Substitutions in a minibinder against a pyridoxamine 5'-phosphate oxidase family protein

The target, a pyridoxamine 5'-phosphate oxidase family protein from the Terrabacteria group: MTDRIKPEDMKKFETSYKIGLVATRGKSGDPHISLLTTIMAKSNTEMMFGKFIVGESKDNLLCDPKAGFLIMSLEKEFWTGKMVYTHVLTNGEDYDLYNRQPIYRYNSYLGIDSVYYFDLFGISDRRKLDMAGIVANSLRIMLVRGRYKQSRSQGAMKPWALKLMKKMDTLAFLSYVDKDGYPLIIPCIQLQAADSDTLVLSNAPYKAELSEIPVGERVAVFGANLKFESVLLKGMFSGFKGGIATVKIDRVYNSMPPKHGYIFEATT

The starting minibinder: SLLEELEKEGKKVVKSGSDEAFKKYVSRVMGIMKKLQEQGLYDEEMRKLSRILMEVFYEFGIKKEELAQ

In silico complex, binder last:
Amino acid sequence: MTDRIKPEDMKKFETSYKIGLVATRGKSGDPHISLLTTIMAKSNTEMMFGKFIVGESKDNLLCDPKAGFLIMSLEKEFWTGKMVYTHVLTNGEDYDLYNRQPIYRYNSYLGIDSVYYFDLFGISDRRKLDMAGIVANSLRIMLVRGRYKQSRSQGAMKPWALKLMKKMDTLAFLSYVDKDGYPLIIPCIQLQAADSDTLVLSNAPYKAELSEIPVGERVAVFGANLKFESVLLKGMFSGFKGGIATVKIDRVYNSMPPKHGYIFEATT
Amino acid sequence: SLLEELEKEGKKVVKSGSDEAFKKYVSRVMGIMKKLQEQGLYDEEMRKLSRILMEVFYEFGIKKEELAQ
């Protein structure tokens, strides 16, 4: 990672169509992923995003300002990075920039409520999404996931979420908190549900990044499709055995309207 | 059905480009969703309503951007 955005990449971080994800960490230590397509570069060393309503990610930033991000273009290029929250504004030039654009003006609550600011700590080079690796590993997981069905279930994922996470064309992203306390985001599109409480993933593509996840680590998995369905799943990462790992889900979070919040939490 | 009605009305709102029609529609759908959430009813119904509302947000933004050109 470098500490500056390359000049040739700055245009990719403008307010155009893209996938934007921000990961934060709360008091529990669990990573949390939010879909925030308003994320952009303010300068080659500063990031910002506009937010419509308050959710867990704001509370997390007040608790721990270390954040991660992933930006993916429609051309299937992506960047991952680390940033540090500095402040929030509810007015000013950037606030006006967001709110005069119709696509941001006419969303959830008739515009952006606030603009969150970050110092860039590190950003990856531009990477291409490994489509061949994703397809191969998605097929592998589809064939083996039945072996990981549990005999007992708490019903963490309701039928709609389970259906979403079983489809091969669902986008999936995994976050864990690294050694330096940053919630990193890794594309994990091959990941699929085995049952309502269990996710299954291979160690590829992005083997180098996935291999760094400690056994027993708390992870968050964000699943979304292009039909405005999404779910955030939290649980424990098993570690890779024979190139396959599971996540045992114990918390499920809704980021869709009308209100953000947990819709399942396992009892202790 | 109510979901089919709300989906059809959403398309009319987008076509109209009217800020007033948009605000009224959003208020209605959000009101229904909040009532269901308070009652703990029908996570499936809530999700479908959320999807319909998100589609209207997206399409209306595009419509307004086109009208501004």

Every structure and binding outcome here was computed, and nothing was measured.

Trial 1. The binder received F57->V and A68->E, both in helix 3. F57 had rested against target N107 and S108, while A68 had no stable contact. This variant was predicted to bind more tightly than the starting design and became the incumbent. V57 kept only N107, and E68 formed a salt bridge with target R105. Either the smaller side chain or the new charge pair could have helped.

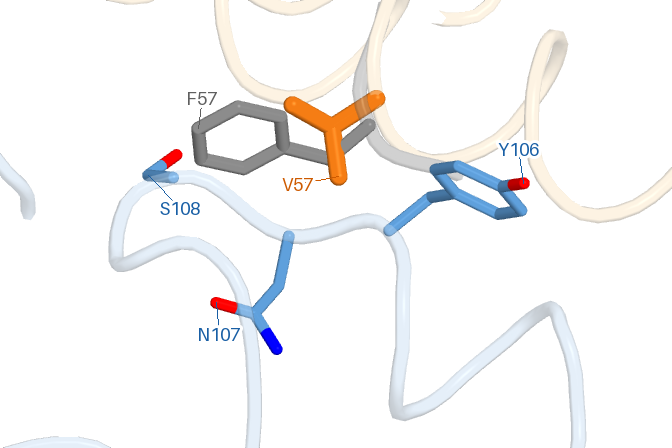
F57->V beside target Y106, N107 and S108, with the old side chain gray, the new one orange and target residues blue. Here and below, any dashes link polar atoms that lie close in one sampled model; the text goes by what most predictions agree on, which may be fewer bonds.

Trial 2. D19->V and M30->I altered helix 2, where D19 had hydrogen-bonded to target Y106 and M30 had lain against Y109 and P258. The pair made the binder far less potent than the incumbent in the prediction, and no reliable pose emerged. Valine cannot make aspartate's hydrogen bond, and both replacements are β-branched, which may have strained the helix.

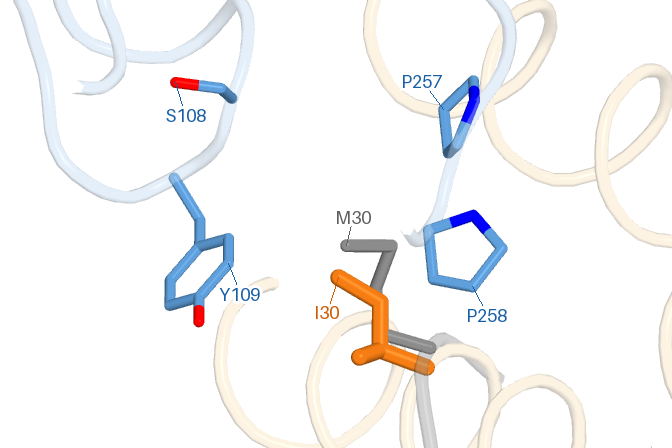
M30->I near target S108, Y109, P257 and P258.

Trial 3. L53->S and K64->N shortened two helix 3 side chains. L53 had grazed target S108 and P257, and K64 had leaned on P102 and Y106. Compared with the incumbent, the variant showed a large predicted loss of affinity. It could not be placed with confidence, but both substitutions removed nonpolar surface, which may have mattered to the fold or the interface.

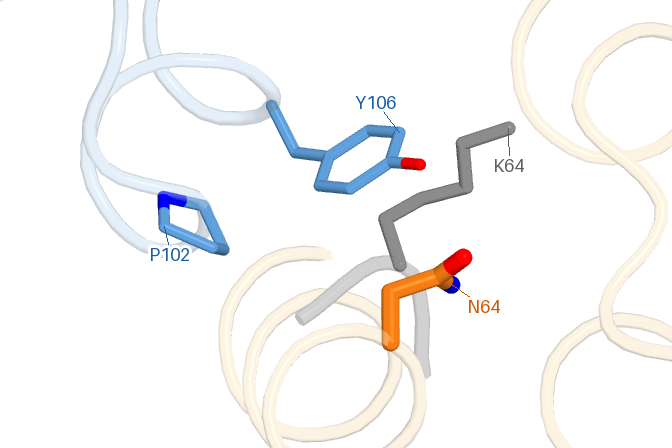
K64->N near target P102 and Y106.

Trial 4. S50->I and E65->F replaced polar residues in helix 3. S50 had hydrogen-bonded to the backbone of target P257, while E65 had hydrogen-bonded to Y17 and touched P102. The modelled binder underperformed the incumbent by a wide margin and had no dependable pose. Both sites probably favored hydrogen-bonding side chains, though either substitution could have done the damage.

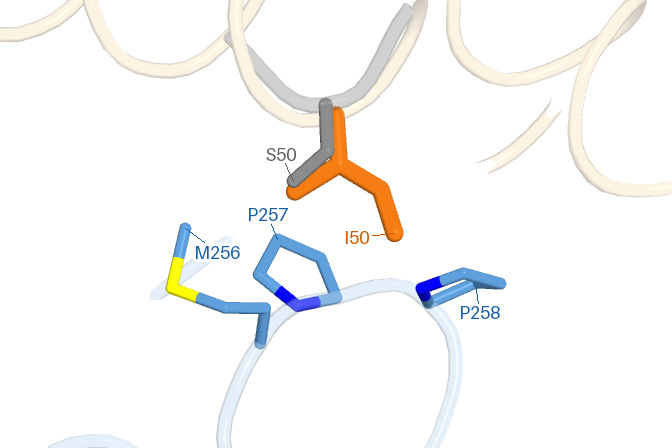
S50->I near target M256, P257 and P258.

Trial 5. Y42->K changed a binder loop residue with no stable contact. It came with R47->P in helix 3, where arginine had touched target W160 and hydrogen-bonded to N254. This variant was predicted to bind less tightly than the incumbent. K42 found no partner, and P47 kept only W160. Proline may have distorted the helix, or lysine may have suited the loop poorly.

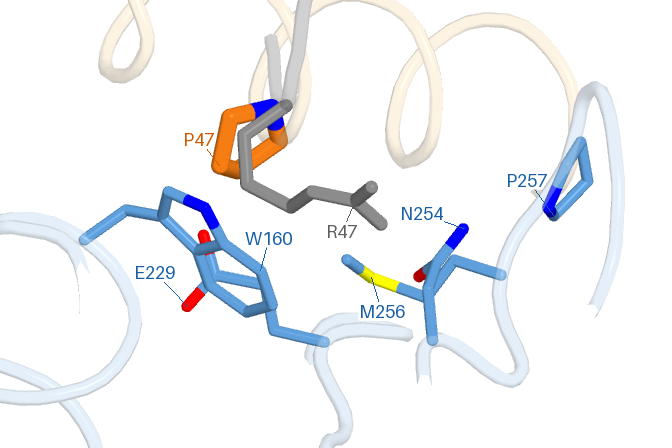
R47->P with target W160, E229, N254, M256 and P257.

Trial 6. L53->N and E68->Y replaced the leucine that skimmed target S108 and P257 and the glutamate paired with R105. The substitutions left the binder less potent than the incumbent, as modelled. N53 brushed Y109, and Y68 settled on P102. Binder V26 and V57 gained Y109 and E65 gained I103, while M54 lost M256. A small polar residue at 53 had now accompanied two losses, hinting that leucine supported the binder's fold.

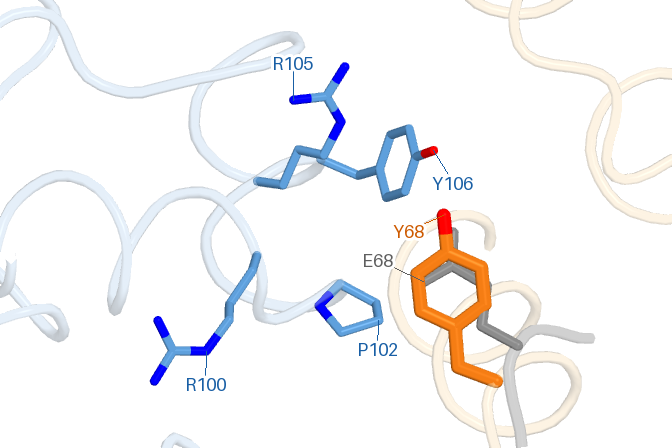
E68->Y with target R100, P102, R105 and Y106.

Trial 7. D43->W stood alone, at a loop position that had only brushed target W160. Relative to the incumbent, the binder showed a computed loss of affinity. W43 reached W160, N254 and I263, so the added contacts did not explain the result. Aspartate often stabilizes the start of a helix, and may have done so here.

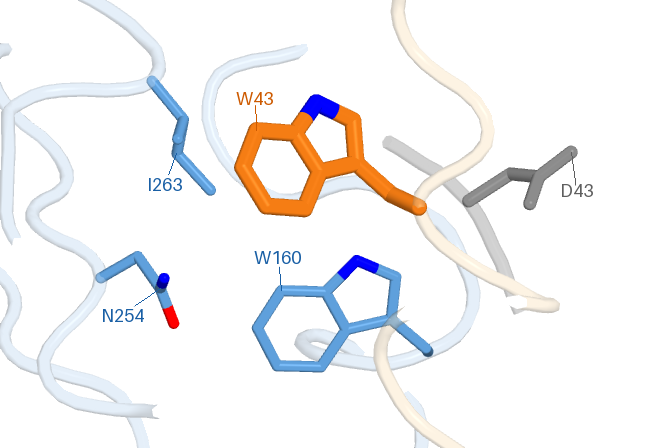
D43->W with target W160, N254 and I263.

Trial 8. Y42->R changed the loop tyrosine, still without a steady partner, and E68->L replaced the glutamate bridging to target R105. The variant was predicted to underperform the incumbent. R42 made no lasting contact, L68 lay on P102, and binder I62 picked up I103. The lost bridge was one suspect, but this was also the second loss with a positive charge at 42.

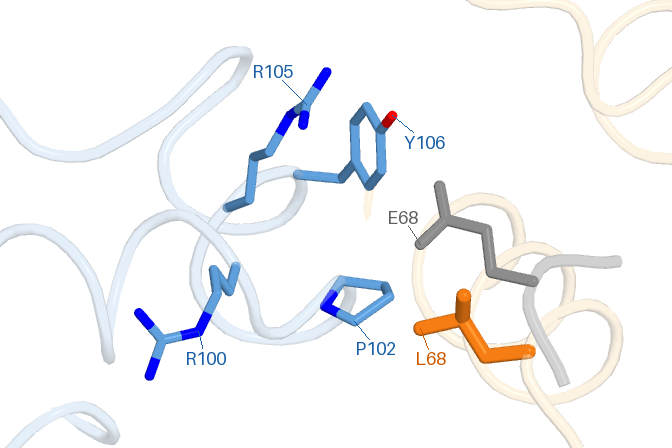
E68->L with target R100, P102, R105 and Y106.

Trial 9. M46->Y and M54->Q replaced two helix 3 methionines. M46 had touched target P258, and M54 had contacted F228, M256 and P257. This variant was predicted to bind more tightly and became the incumbent. Y46 lay against N254 and M256, hydrogen-bonding to N254 and to the backbones of M256 and P257. Q54 stayed on F228 and bonded to its backbone. Binder Q37 engaged P258 and the K259 backbone, and the Y42 backbone bonded to W160, although S50 lost its bond to P257. Together, the new residues seemed to satisfy polar groups that methionine could not.

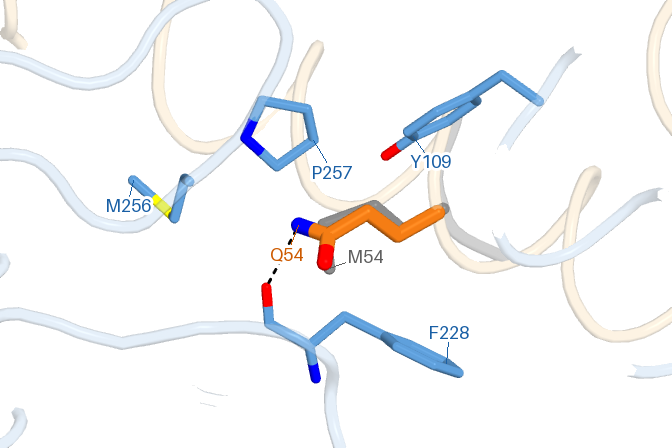
M54->Q with target Y109, F228, M256 and P257.

Trial 10. E66->K reversed a charge in helix 3, at a position with no stable target contact. The substitution made the binder more potent in the prediction and was carried forward. K66 had no steady partner either, so contacts offered no explanation. Lysine may have eased repulsion among the binder's nearby glutamates.

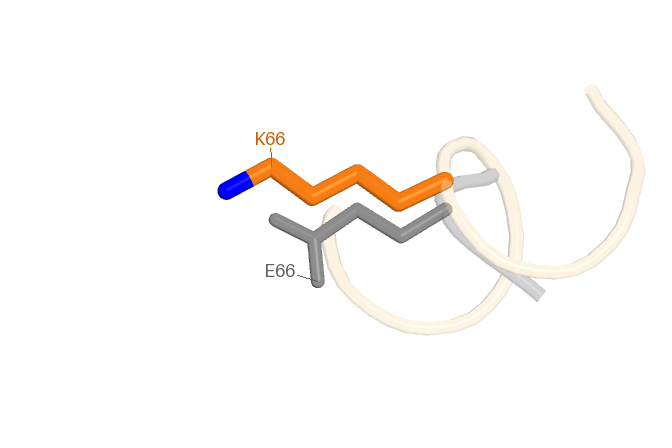
E66->K, with no target residue close enough to draw.

Trial 11. S50->N and V57->Q introduced amides where S50 had touched target M256 and V57 had touched N107. Compared with the incumbent, predicted affinity was essentially unchanged, and neither substitution was kept. N50 added a hydrogen bond to the F228 backbone, and Q57 bonded to both the side chain and backbone of S108. Losses elsewhere perhaps offset these: binder Y42 traded its bond to W160 for simple contact, D43 lost a salt bridge with K158, and Y46 no longer lay against N254.

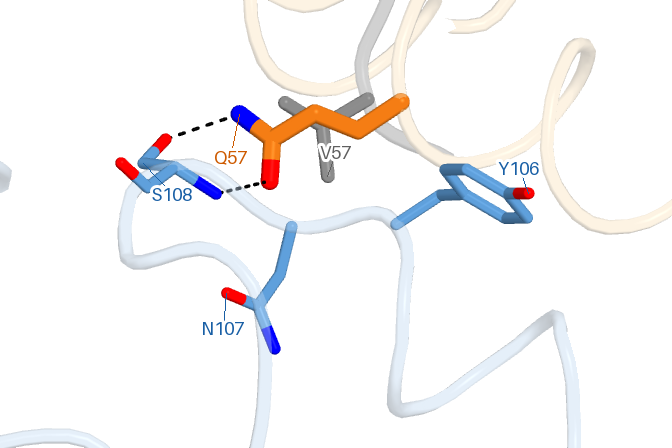
V57->Q with target Y106, N107 and S108.

Trial 12. R47->V was paired with S50->N. R47 had contacted target W160 and formed a salt bridge with E229, while S50 had rested on M256. The variant was predicted to outbind the incumbent and replaced it. V47 still touched W160 and E229, and N50 bonded to the F228 backbone as Q54 gave up that bond. The salt bridge appeared dispensable, and a compact nonpolar residue may have suited the tryptophan, though neither substitution was tested alone.

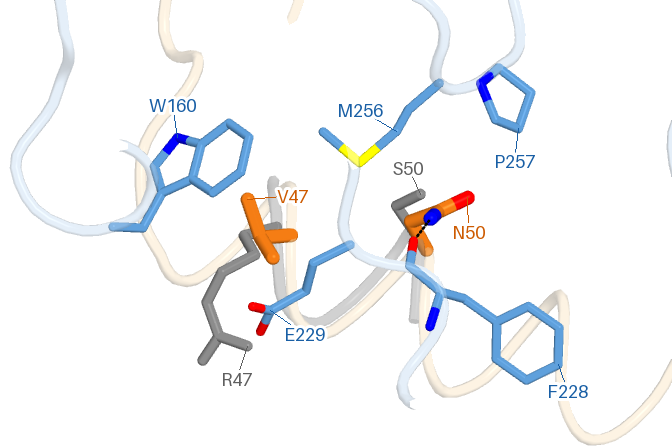
R47->V and S50->N with target W160, F228, E229, M256 and P257.

Trial 13. Y42->F came with R51->G in helix 3. Y42 now lay against target N254 and I263, with its backbone bonded to W160, and R51 touched K227. This variant was predicted to bind about as tightly as the incumbent, which stayed. F42 preserved all those tyrosine contacts, suggesting the hydroxyl was unnecessary. G51 only grazed K227 and F228, and binder E55 lost F228, apparently at little cost.

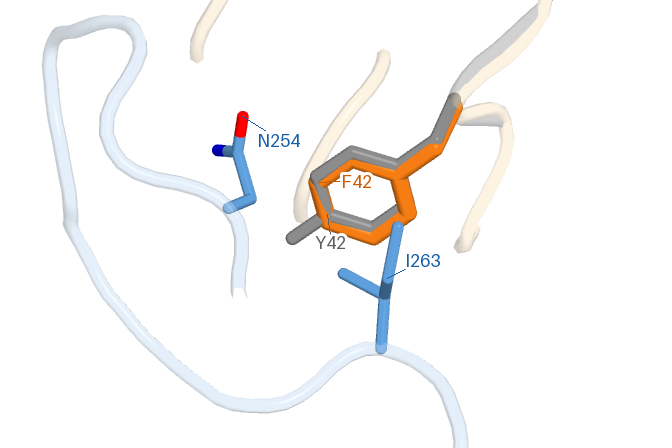
Y42->F with target N254 and I263.

Trial 14. M30->L was combined with E68->L. M30 had spanned target S108, Y109, P257 and P258, and E68 had paired with R105. The modelled binder was about as potent as the incumbent and was not adopted. L30 kept only the prolines, and L68 touched P102. Losing the bridge seemed tolerable here, which shifted suspicion in trial 8 toward Y42->R.

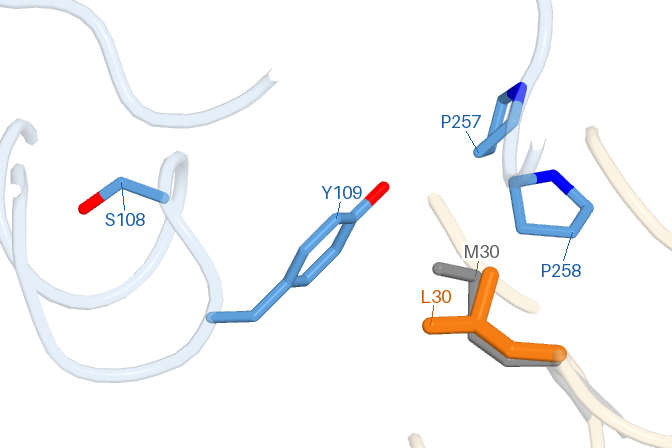
M30->L with target S108, Y109, P257 and P258.

Trial 15. V57->T and E68->W replaced the valine against target N107 and the glutamate paired with R105. The variant showed no real change in predicted affinity, so the incumbent stood. T57, shaped much like valine, kept N107. W68 lay on P102 and Y106, perhaps compensating for the bridge, and binder L53 gained contact with S108.

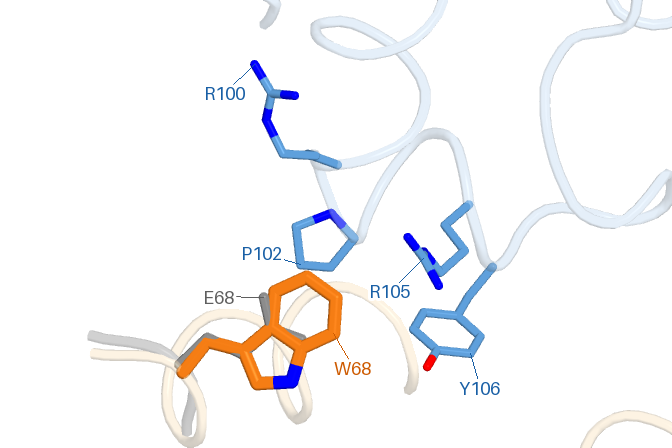
E68->W with target R100, P102, R105 and Y106.

The best design came from trial 12 and carried M46->Y, R47->V, S50->N, M54->Q, F57->V, E66->K and A68->E. It had a confidently modelled interface and was predicted to bind far better than the start.

Its sequence: SLLEELEKEGKKVVKSGSDEAFKKYVSRVMGIMKKLQEQGLYDEEYVKLNRILQEVVYEFGIKKEKLEQ

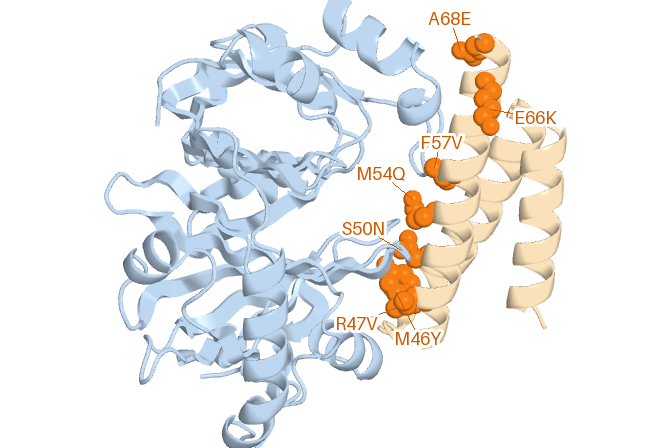
The final complex, with the target pale blue, the binder pale orange and side chains that differ from the start as orange spheres.

The predictions favored a binder that combined close contact with hydrogen bonds to the target's backbone. Binder Y46 and Q37 served the target stretch from N254 to K259, N50 and Q54 met F228, and Q54 also bonded to S108. An aromatic ring at binder 42, a compact valine at 47 beside target W160, and methionine or leucine at 30 against P257 and P258 supplied nonpolar surface. Binder D19, F22, F60 and K64 surrounded target Y106, while E65 bonded to Y17. Lysine was preferred to glutamate at 66, and positions 51, 57 and 68 appeared tolerant.

The clearest thing to avoid was tryptophan at binder 43. On evidence from paired substitutions only, the predictions also disfavored positive charge at 42, proline at 47, small polar residues at 53 or 64, isoleucine at 30, and nonpolar replacements at 19, 50 or 65.